Tuning a nanobody against Sm D2

An aspartate sits at the end of a strand in this site on small nuclear ribonucleoprotein Sm D2, with phenylalanines and basic residues around it and an acidic helix nearby.

Target sequence: MAQAPNPTVDELEKKEEDEYRTGPLSVLTQSVKTNGQVLINCRNNHKLLARVKAFDRHCNMILENVKEMWTEIPKTGKGQKASRPVNKDRFVSKMFLRGDSVIMVLRNPK

Starting nanobody (VHH): DVQLQASGGGSVQAGGSLRLSCVASQNIVSKMIMGWYRQVPGSQRERVALIHDDVTDYAGSVEGRFTISRDNAKNSIYLQMNNLKPEDSAVYYCRASGLSDYWGQGTQVTVSS

Predicted starting complex, target first:
């Protein structure tokens, strides 16, 4: 498996800034630059509202001040039915989010 | 040009320990998501451990046995590998990841029964 030559750090920063100002990762780039929140839909049906400290092209992310949100449908012990969905959340101060868990990243909708 | 140089591989008996080092030629360790991957011939590279700042992530197969760390002043990351098993035998590569990926040349780890 061949490896491409590595650019310098200065060239890396300039090229990445220029390319991703208009490119598909602009939501993450803007979140890091503006310290703004994003909403992340994950494959486990959880959503994360968080600030992005760092990320890479594979959508691996370092998240801060994370509100993790999901919905559960409780099963009753009486075998009776149709409990209403219950919304759950929790706070996580820092976390590593693997990119393979990410479905979609949106700017904070507010 | 960014270069990553991995070292510290070798041969050990099962249950042994090794410590890998990766030195970057540029000041990138504090800025990028750094990590270790490994590859057995005929397979794709697999994630072993990632680090940025004080946040880490490990593959399940190595959690509790391997520890990734960094030294920003030396522009280096490390992988302490304890309780090594024959299935840990592979070429280990360090990687720096941001909007682009940069790979080291790799260092061979061989664990004999």
């Amino acid at each position: 498996m061949a490896q491409a030559p590595n650019p310098t750090v200065d060239e890396l920063e300039k090229k990445e800034e220029d390319e991703y100002r208009t490119g598909p990762l602009s939501v993450l780039t803007q979140s890091v630059k503006t310290n703004g929140q994003v909403l992340i839909n994950c494959r486990n049906n959880h959503k994360l509202l968080a600030r992005v400290k760092a990320f890479d092209r594979h959508c691996n992310m370092i998240l801060e001040n994370v509100k993790e949100m999901w919905t559960e449908i409780p099963k009753t012990g009486k075998g009776q039915k149709a409990s209403r969905p219950v919304n759950k959340d929790r706070f996580v101060s820092k976390m590593f989010l693997r990119g393979d868990s990410v479905i979609m990243v949106l700017r904070n909708p507010k | 040009d960014v270069q990553l140089q991995a070292s510290g591989g070798g041969s050990v008996q099962a249950g042994g320990s090794l410590r890998l080092s990766c030195v970057a030629s540029q000041n990138i360790v504090s800025k990028m998501i750094m990590g270790w991957y490994r590859q057995v011939p005929g397979s794709q590279r697999e994630r072993v451990a990632l680090i940025h700042d004080d946040v880490t992530d490990y593959a399940g197969s190595v959690e509790g046995r391997f520890t990734i760390s960094r030294d920003n002043a030396k522009n280096s990351i490390y992988l302490q590998m304890n309780n090594l098993k024959p299935e840990d035998s592979a070429v280990y590569y360090c990687r720096a990841s941001g909007l682009s990926d940069y790979w080291g040349q790799g260092t061979q780890v061989t664990v004999s029964s």

Numbering runs sequentially along each chain, not by an antibody scheme. All structures and effects here are predictions from a model, and none has been checked by experiment.

That aspartate is the target's Asp56, which initially meets the nanobody's Arg95 and Ser97 in CDR3 and Ile33 in CDR1. CDR2 lies across the target's Ile62 and Phe96, beside Lys53 and Lys94. Each mutant is made from the current lead and compared with it, beginning with the starting design.

1. V55L changes a CDR2 valine that rests against the target's Ile62, Lys94 and Phe96. Predicted affinity decreases sharply. No reliable binding mode emerges for the mutant. Leucine is just as hydrophobic, so its extra length and different branching probably fit poorly against these strands.

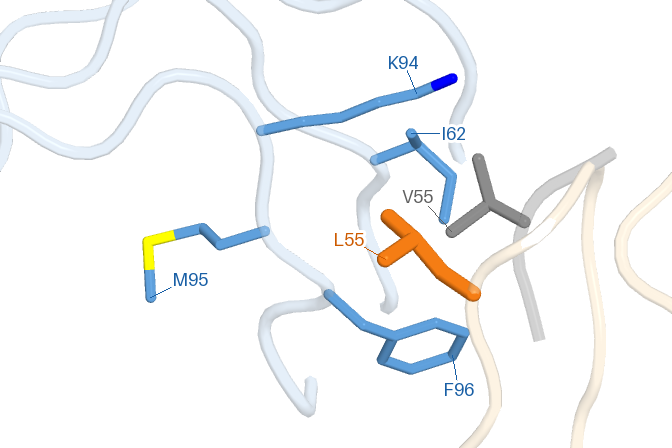
V55L beside the target's Ile62, Lys94, Met95 and Phe96, with the old side chain gray, the new one orange and target residues blue. The close-ups each come from a single predicted structure, whose polar contacts are dashed; the discussion ignores those that don't recur across predictions.

2. D53F replaces the CDR2 aspartate that forms a salt bridge with the target's Lys53. The calculation strongly disfavors it, and the complex has no dependable arrangement. A bulky, uncharged ring is probably a poor substitute for a carboxylate next to lysines.

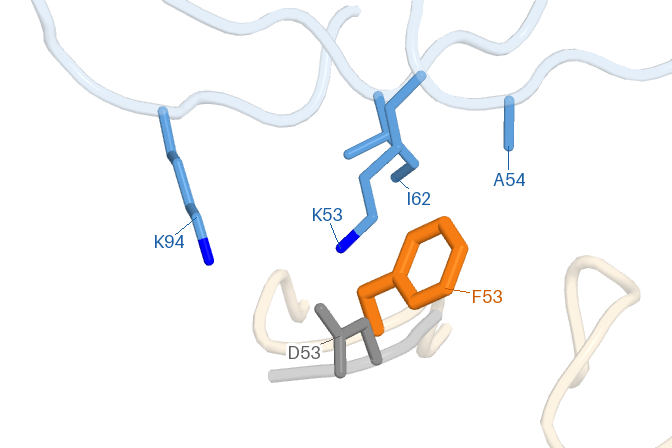
D53F overlaid on the lead's pose, near the target's Lys53, Ala54, Ile62 and Lys94.

3. S97E and G98Y alter adjacent CDR3 residues. Ser97 hydrogen-bonds to the target's Asp56, and Gly98 makes a backbone-to-backbone hydrogen bond with the target's Arg57. The predicted effect is strongly negative, with no trustworthy placement. Glutamate may repel Asp56 and tyrosine may crowd the loop, but their effects cannot be separated.

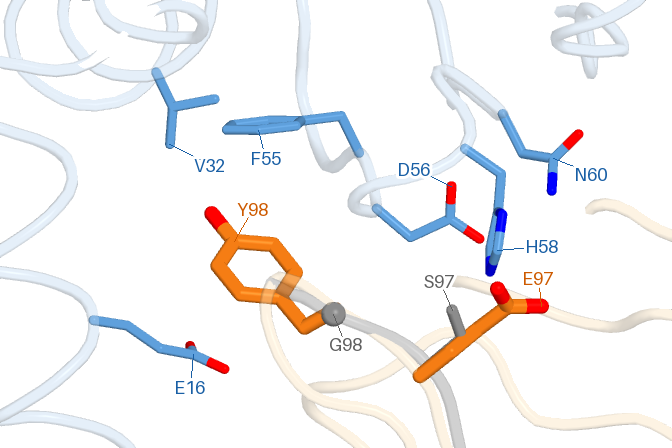
S97E and G98Y overlaid on the lead's pose, with target residues including Phe55, Asp56, His58 and Asn60.

4. D53R reverses the charge facing the target's Lys53, while D101Q neutralizes a CDR3 aspartate hydrogen-bonded to the target's His58. The pair underperforms badly in silico and yields no credible complex. Arginine beside lysine is an obvious suspect, although a weakened bond to the histidine could also contribute.

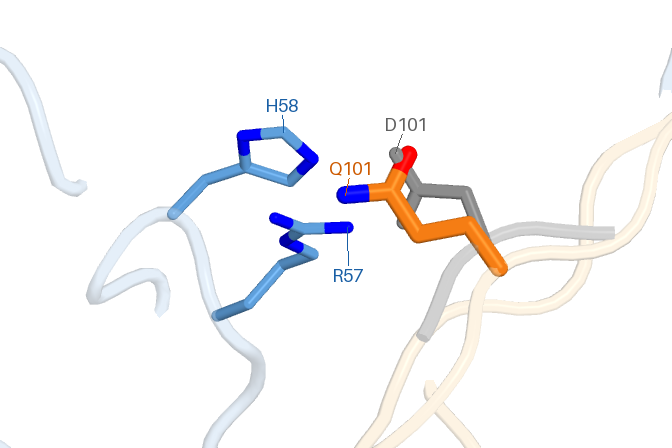
D101Q overlaid on the lead's pose, next to the target's Arg57 and His58.

5. V55Q puts an amide in place of the CDR2 valine lying against the target's Ile62, Lys94 and Phe96. It is predicted to destabilize the complex severely, leaving the nanobody's position uncertain. Like leucine, glutamine is longer than valine, and it adds polarity on a largely nonpolar patch.

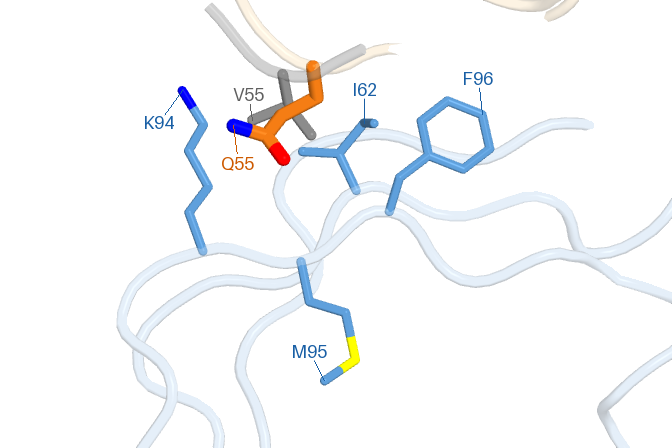
V55Q with the target's Ile62, Lys94, Met95 and Phe96.

6. D53N keeps the shape of the CDR2 aspartate paired with the target's Lys53 but removes its charge. Predicted affinity decreases steeply, and no convincing binding mode remains. Because the geometry changes so little, this suggests that the negative charge itself matters, consistent with the phenylalanine and arginine results.

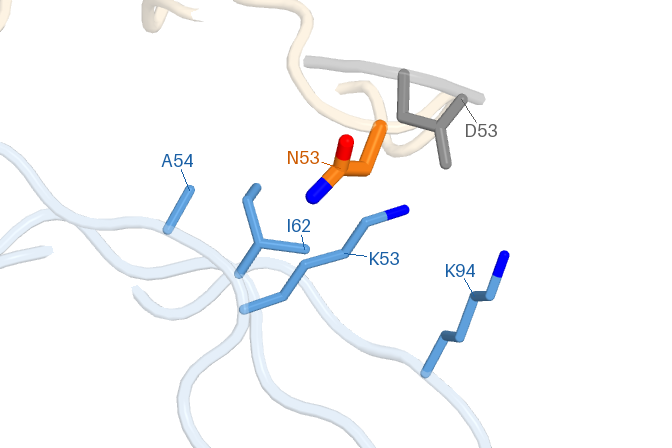
D53N overlaid on the lead's pose, near the target's Lys53, Ala54, Ile62 and Lys94.

7. H52Y and Y58M both fall in CDR2. His52 touches the target's Ala54 and Ile62, whereas Tyr58 has no persistent target contact. The predicted effect is positive, and this mutant becomes the current lead. Tyr52 keeps the histidine's partners and also reaches the target's Lys53, while Met58 makes no lasting contact. The larger ring plausibly covers the strands better, but neither substitution is tested alone.

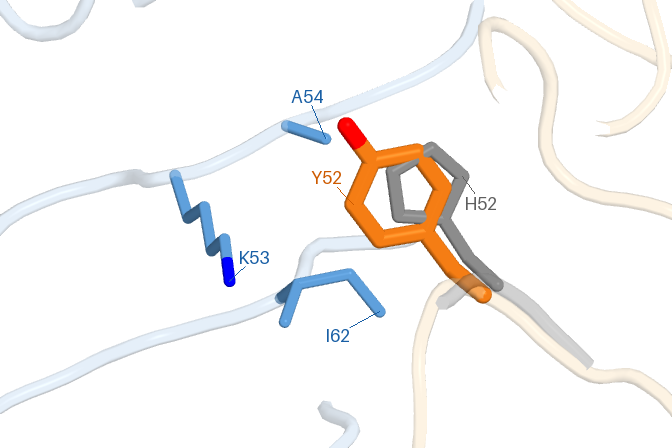
H52Y against the target's Lys53, Ala54 and Ile62.

8. L99F enlarges a CDR3 leucine that, in the current lead, lies against the target's Glu16 and Glu19. The mutant underperforms in silico and is set aside. Phe99 meets the target's Phe55 instead, while the nanobody's Val2 loses a backbone hydrogen bond to the target's Asn6, and its Tyr102 leaves Asn6 and Pro7. In this background, accommodating the ring seems to cost the hold on the target's N-terminal segment.

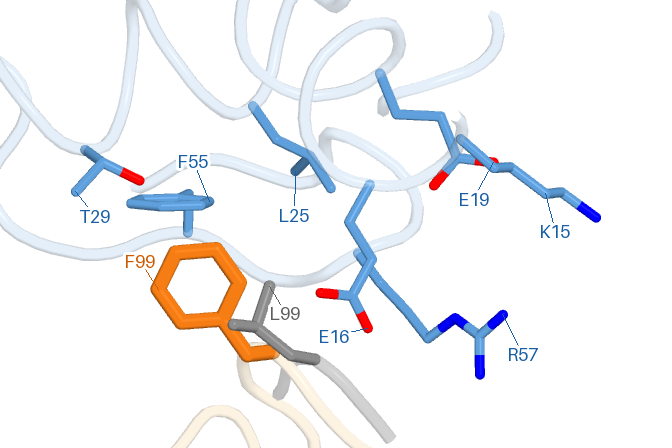
L99F among target residues including Glu16, Glu19, Leu25 and Phe55.

9. S97N exchanges the CDR3 hydroxyl bonded to the target's Asp56 for an amide. This is heavily disfavored by the calculation, which finds no reliable placement. Asparagine can also donate hydrogen bonds, so the likely problem is size or geometry, a reading that also fits the earlier glutamate.

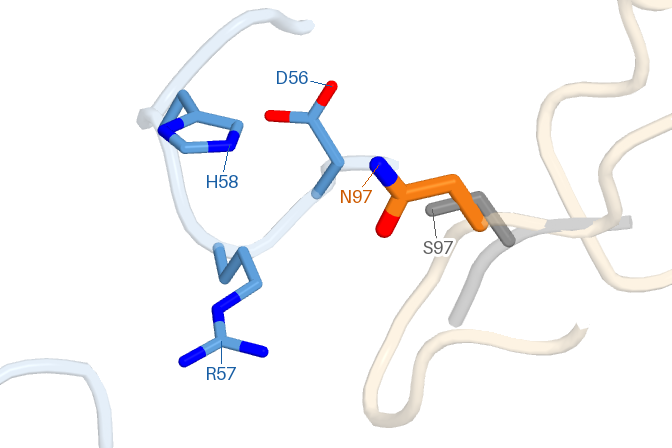
S97N beside the target's Asp56, Arg57 and His58.

10. Y52L swaps the CDR2 ring covering the target's Lys53, Ala54 and Ile62 for an aliphatic side chain. The predicted effect is large and negative, and the docking becomes uncertain. Histidine and tyrosine both support a modelled complex, so a flat ring, perhaps one with a polar edge, appears to suit this surface.

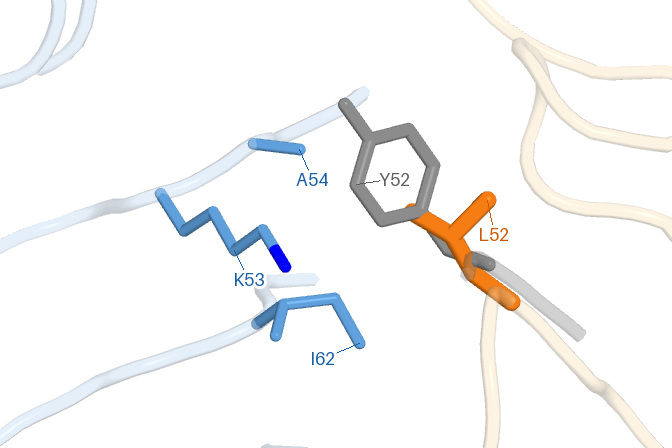
Y52L with the target's Lys53, Ala54 and Ile62.

11. Q26V shortens a CDR1 glutamine touching the target's Val9, and S97L removes the CDR3 hydroxyl bonded to the target's Asp56. Together they are predicted to destabilize the complex greatly, with no well-defined binding mode. Leucine is bulkier than serine and cannot replace its hydrogen bond, which could be enough to explain this. The share due to Q26V is unknown.

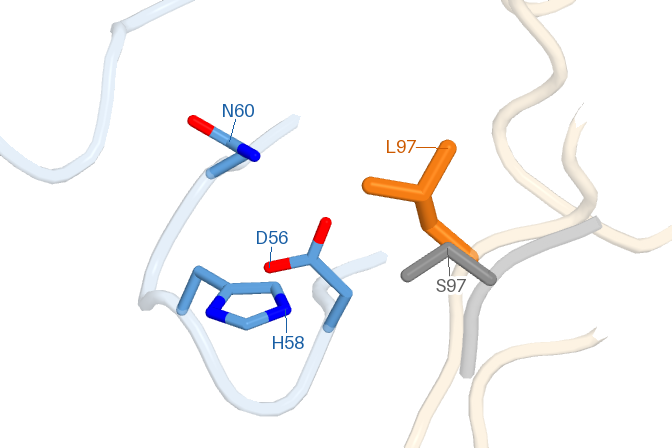
S97L near the target's Asp56, His58 and Asn60.

12. S100G strips the side chain from a CDR3 serine hydrogen-bonded to the target's Lys15. Predicted affinity decreases greatly, and the nanobody cannot be placed with confidence. Glycine offers no side-chain contact and allows more backbone freedom, either of which could unsettle the loop.

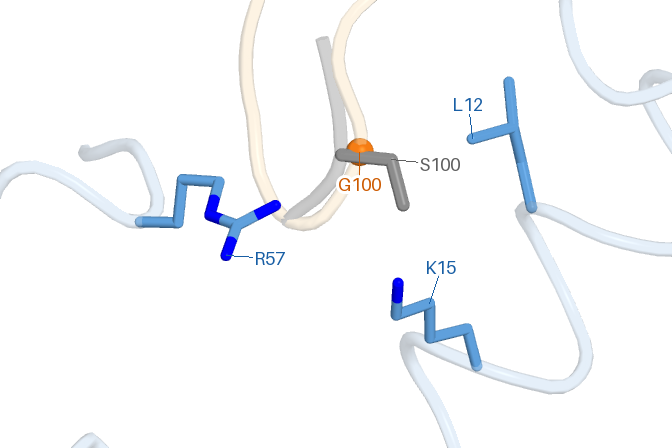
S100G overlaid on the lead's pose, near the target's Leu12, Lys15 and Arg57.

13. Y52F removes the hydroxyl from the ring on the target's Lys53, Ala54 and Ile62, while D57M replaces a CDR2 aspartate touching the target's Phe96 and Arg98. The combination falls far short of the current lead in silico and gives no dependable structure. Losing a negative charge near Arg98 may be costly, as may losing the ring's polar tip, but this mutant cannot distinguish the two.

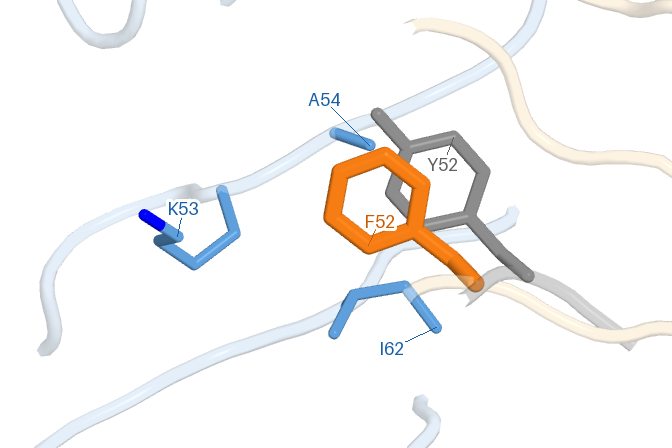
Y52F beside the target's Lys53, Ala54 and Ile62.

14. S100R puts a long, basic side chain in place of the CDR3 serine bonded to the target's Lys15. The calculation favors it, so it joins H52Y and Y58M in the current lead. Arg100 lies against the target's Leu12, and the Lys15 bond is gone. That bond is evidently dispensable, which suggests that glycine suffers from flexibility or from having no side chain at all. Arginine's charge may also suit the acidic helix, though no salt bridge appears.

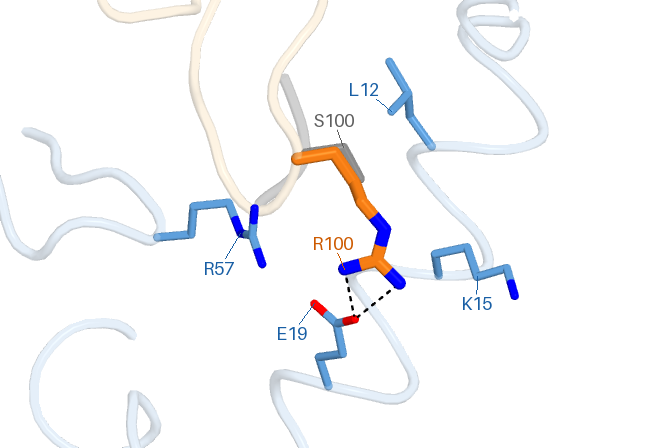
S100R with the target's Leu12, Lys15, Glu19 and Arg57.

15. S97D and L99N change two CDR3 residues. Ser97 bonds to the target's Asp56, and Leu99 now touches the target's Glu16 and Tyr20, with a backbone hydrogen bond to Arg57. The predicted effect is severely negative, and no credible arrangement is found. Aspartate would set like charges together and asparagine would sacrifice nonpolar contact, so either could be responsible.

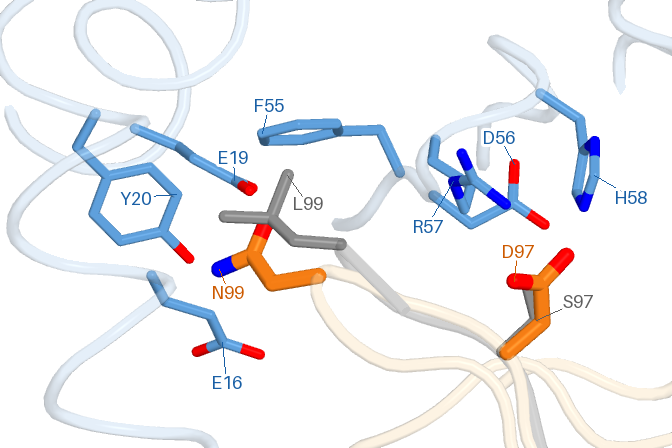
S97D and L99N overlaid on the lead's pose, with target residues including Glu16, Tyr20, Asp56 and Arg57.

16. G98D adds a side chain to the CDR3 glycine whose backbone pairs with that of the target's Arg57. Predicted affinity decreases, and the lead is retained. The backbone bond survives, but the nanobody shifts: its Val2 and Gln26 leave the target's Val9, and its Leu99 leaves the target's Glu16. There may be little room for a side chain here, which would also fit the mutant carrying tyrosine.

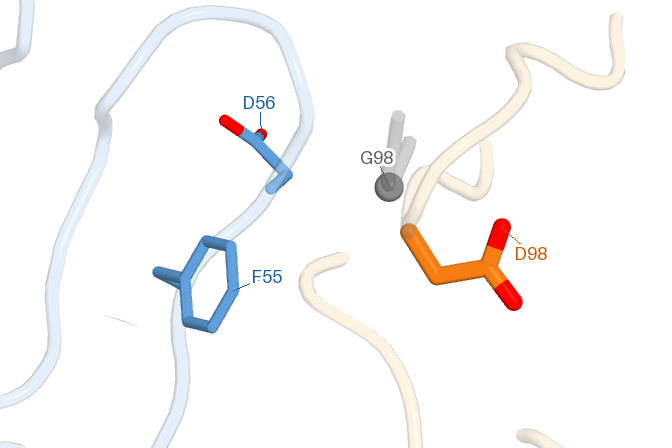
G98D next to the target's Phe55 and Asp56.

17. V55I adds one carbon to the CDR2 valine, which now contacts the target's Lys94, Met95 and Phe96. It is disfavored by the calculation. Ile55 keeps those partners, and the nanobody's Leu99 and Asp101 gain contact with the target's Phe55 and Arg57, respectively. However, the nanobody's Asp53 loses its salt bridge to the target's Lys53, and its Val2 and Gln26 lose the target's Val9. Valine-like branching may explain why the complex persists, unlike with leucine or glutamine, while the extra bulk seems to disturb the fit.

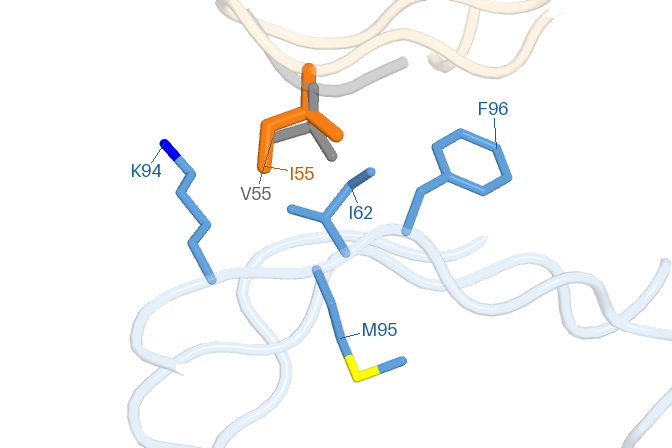
V55I against the target's Ile62, Lys94, Met95 and Phe96.

18. L99F returns, now beside Arg100, replacing the leucine that touches the target's Glu16 and Tyr20 and bonds through its backbone to Arg57. It outperforms the current lead in silico and is kept. Phe99 nestles among the target's Glu16, Glu17, Tyr20, Leu25 and Phe55, and its backbone now bonds to Glu13. The nanobody's Asp1 and Ile28 gain contact with the target's Asn6 and Val9, respectively, and its Lys31 forms a salt bridge with the target's Asp10. Only S100R distinguishes this mutant from the earlier L99F, so the arginine probably positions the loop to let the ring fit between helices and strand.

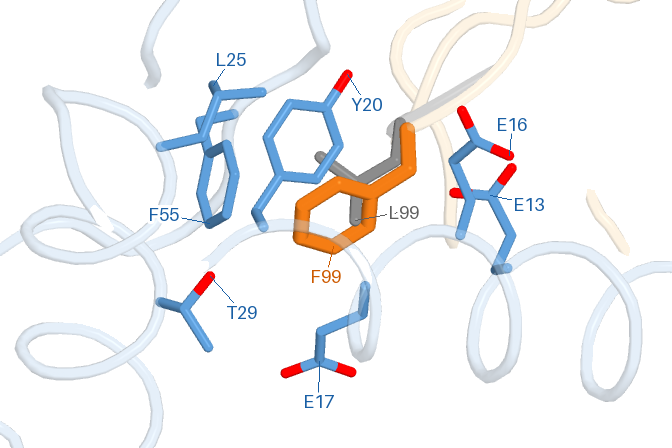
L99F among the target's Glu13, Glu16, Glu17, Tyr20, Leu25, Thr29 and Phe55.

The best design overall carries H52Y, Y58M, L99F and S100R. It far outperforms the starting nanobody in silico, although its predicted interface is only moderately confident.

Final sequence: DVQLQASGGGSVQAGGSLRLSCVASQNIVSKMIMGWYRQVPGSQRERVALIYDDVTDMAGSVEGRFTISRDNAKNSIYLQMNNLKPEDSAVYYCRASGFRDYWGQGTQVTVSS

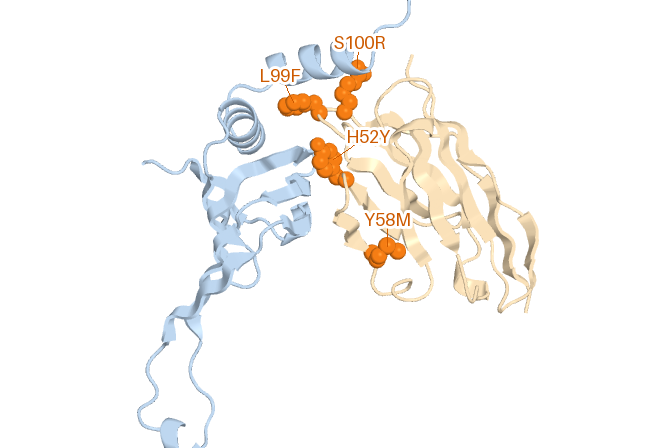
The whole final complex, with the target pale blue, the nanobody pale orange and side chains that differ from the start as orange spheres.

On the target's strands, the predictions favor a close fit from CDR2: tyrosine at 52 (introduced together with Met58), valine and nothing larger at 55, and a negative charge at 53. In the final model, the nanobody's Asp53 and Asp54 both pair with the target's Lys94. Its Ile33, Leu50 and Asp57 cover the target's Phe96, though none is varied alone.

Around the target's Asp56, Arg57 and His58, the predictions favor a small hydroxyl at nanobody position 97 and glycine at 98, with Arg95 and Asp101 supplying further polar contacts. Toward the target's helices, they favor arginine at 100 and phenylalanine at 99, the latter only with that arginine present. They argue against enlarging 55, 97 or 98, neutralizing 53, or placing leucine at 52 or glycine at 100.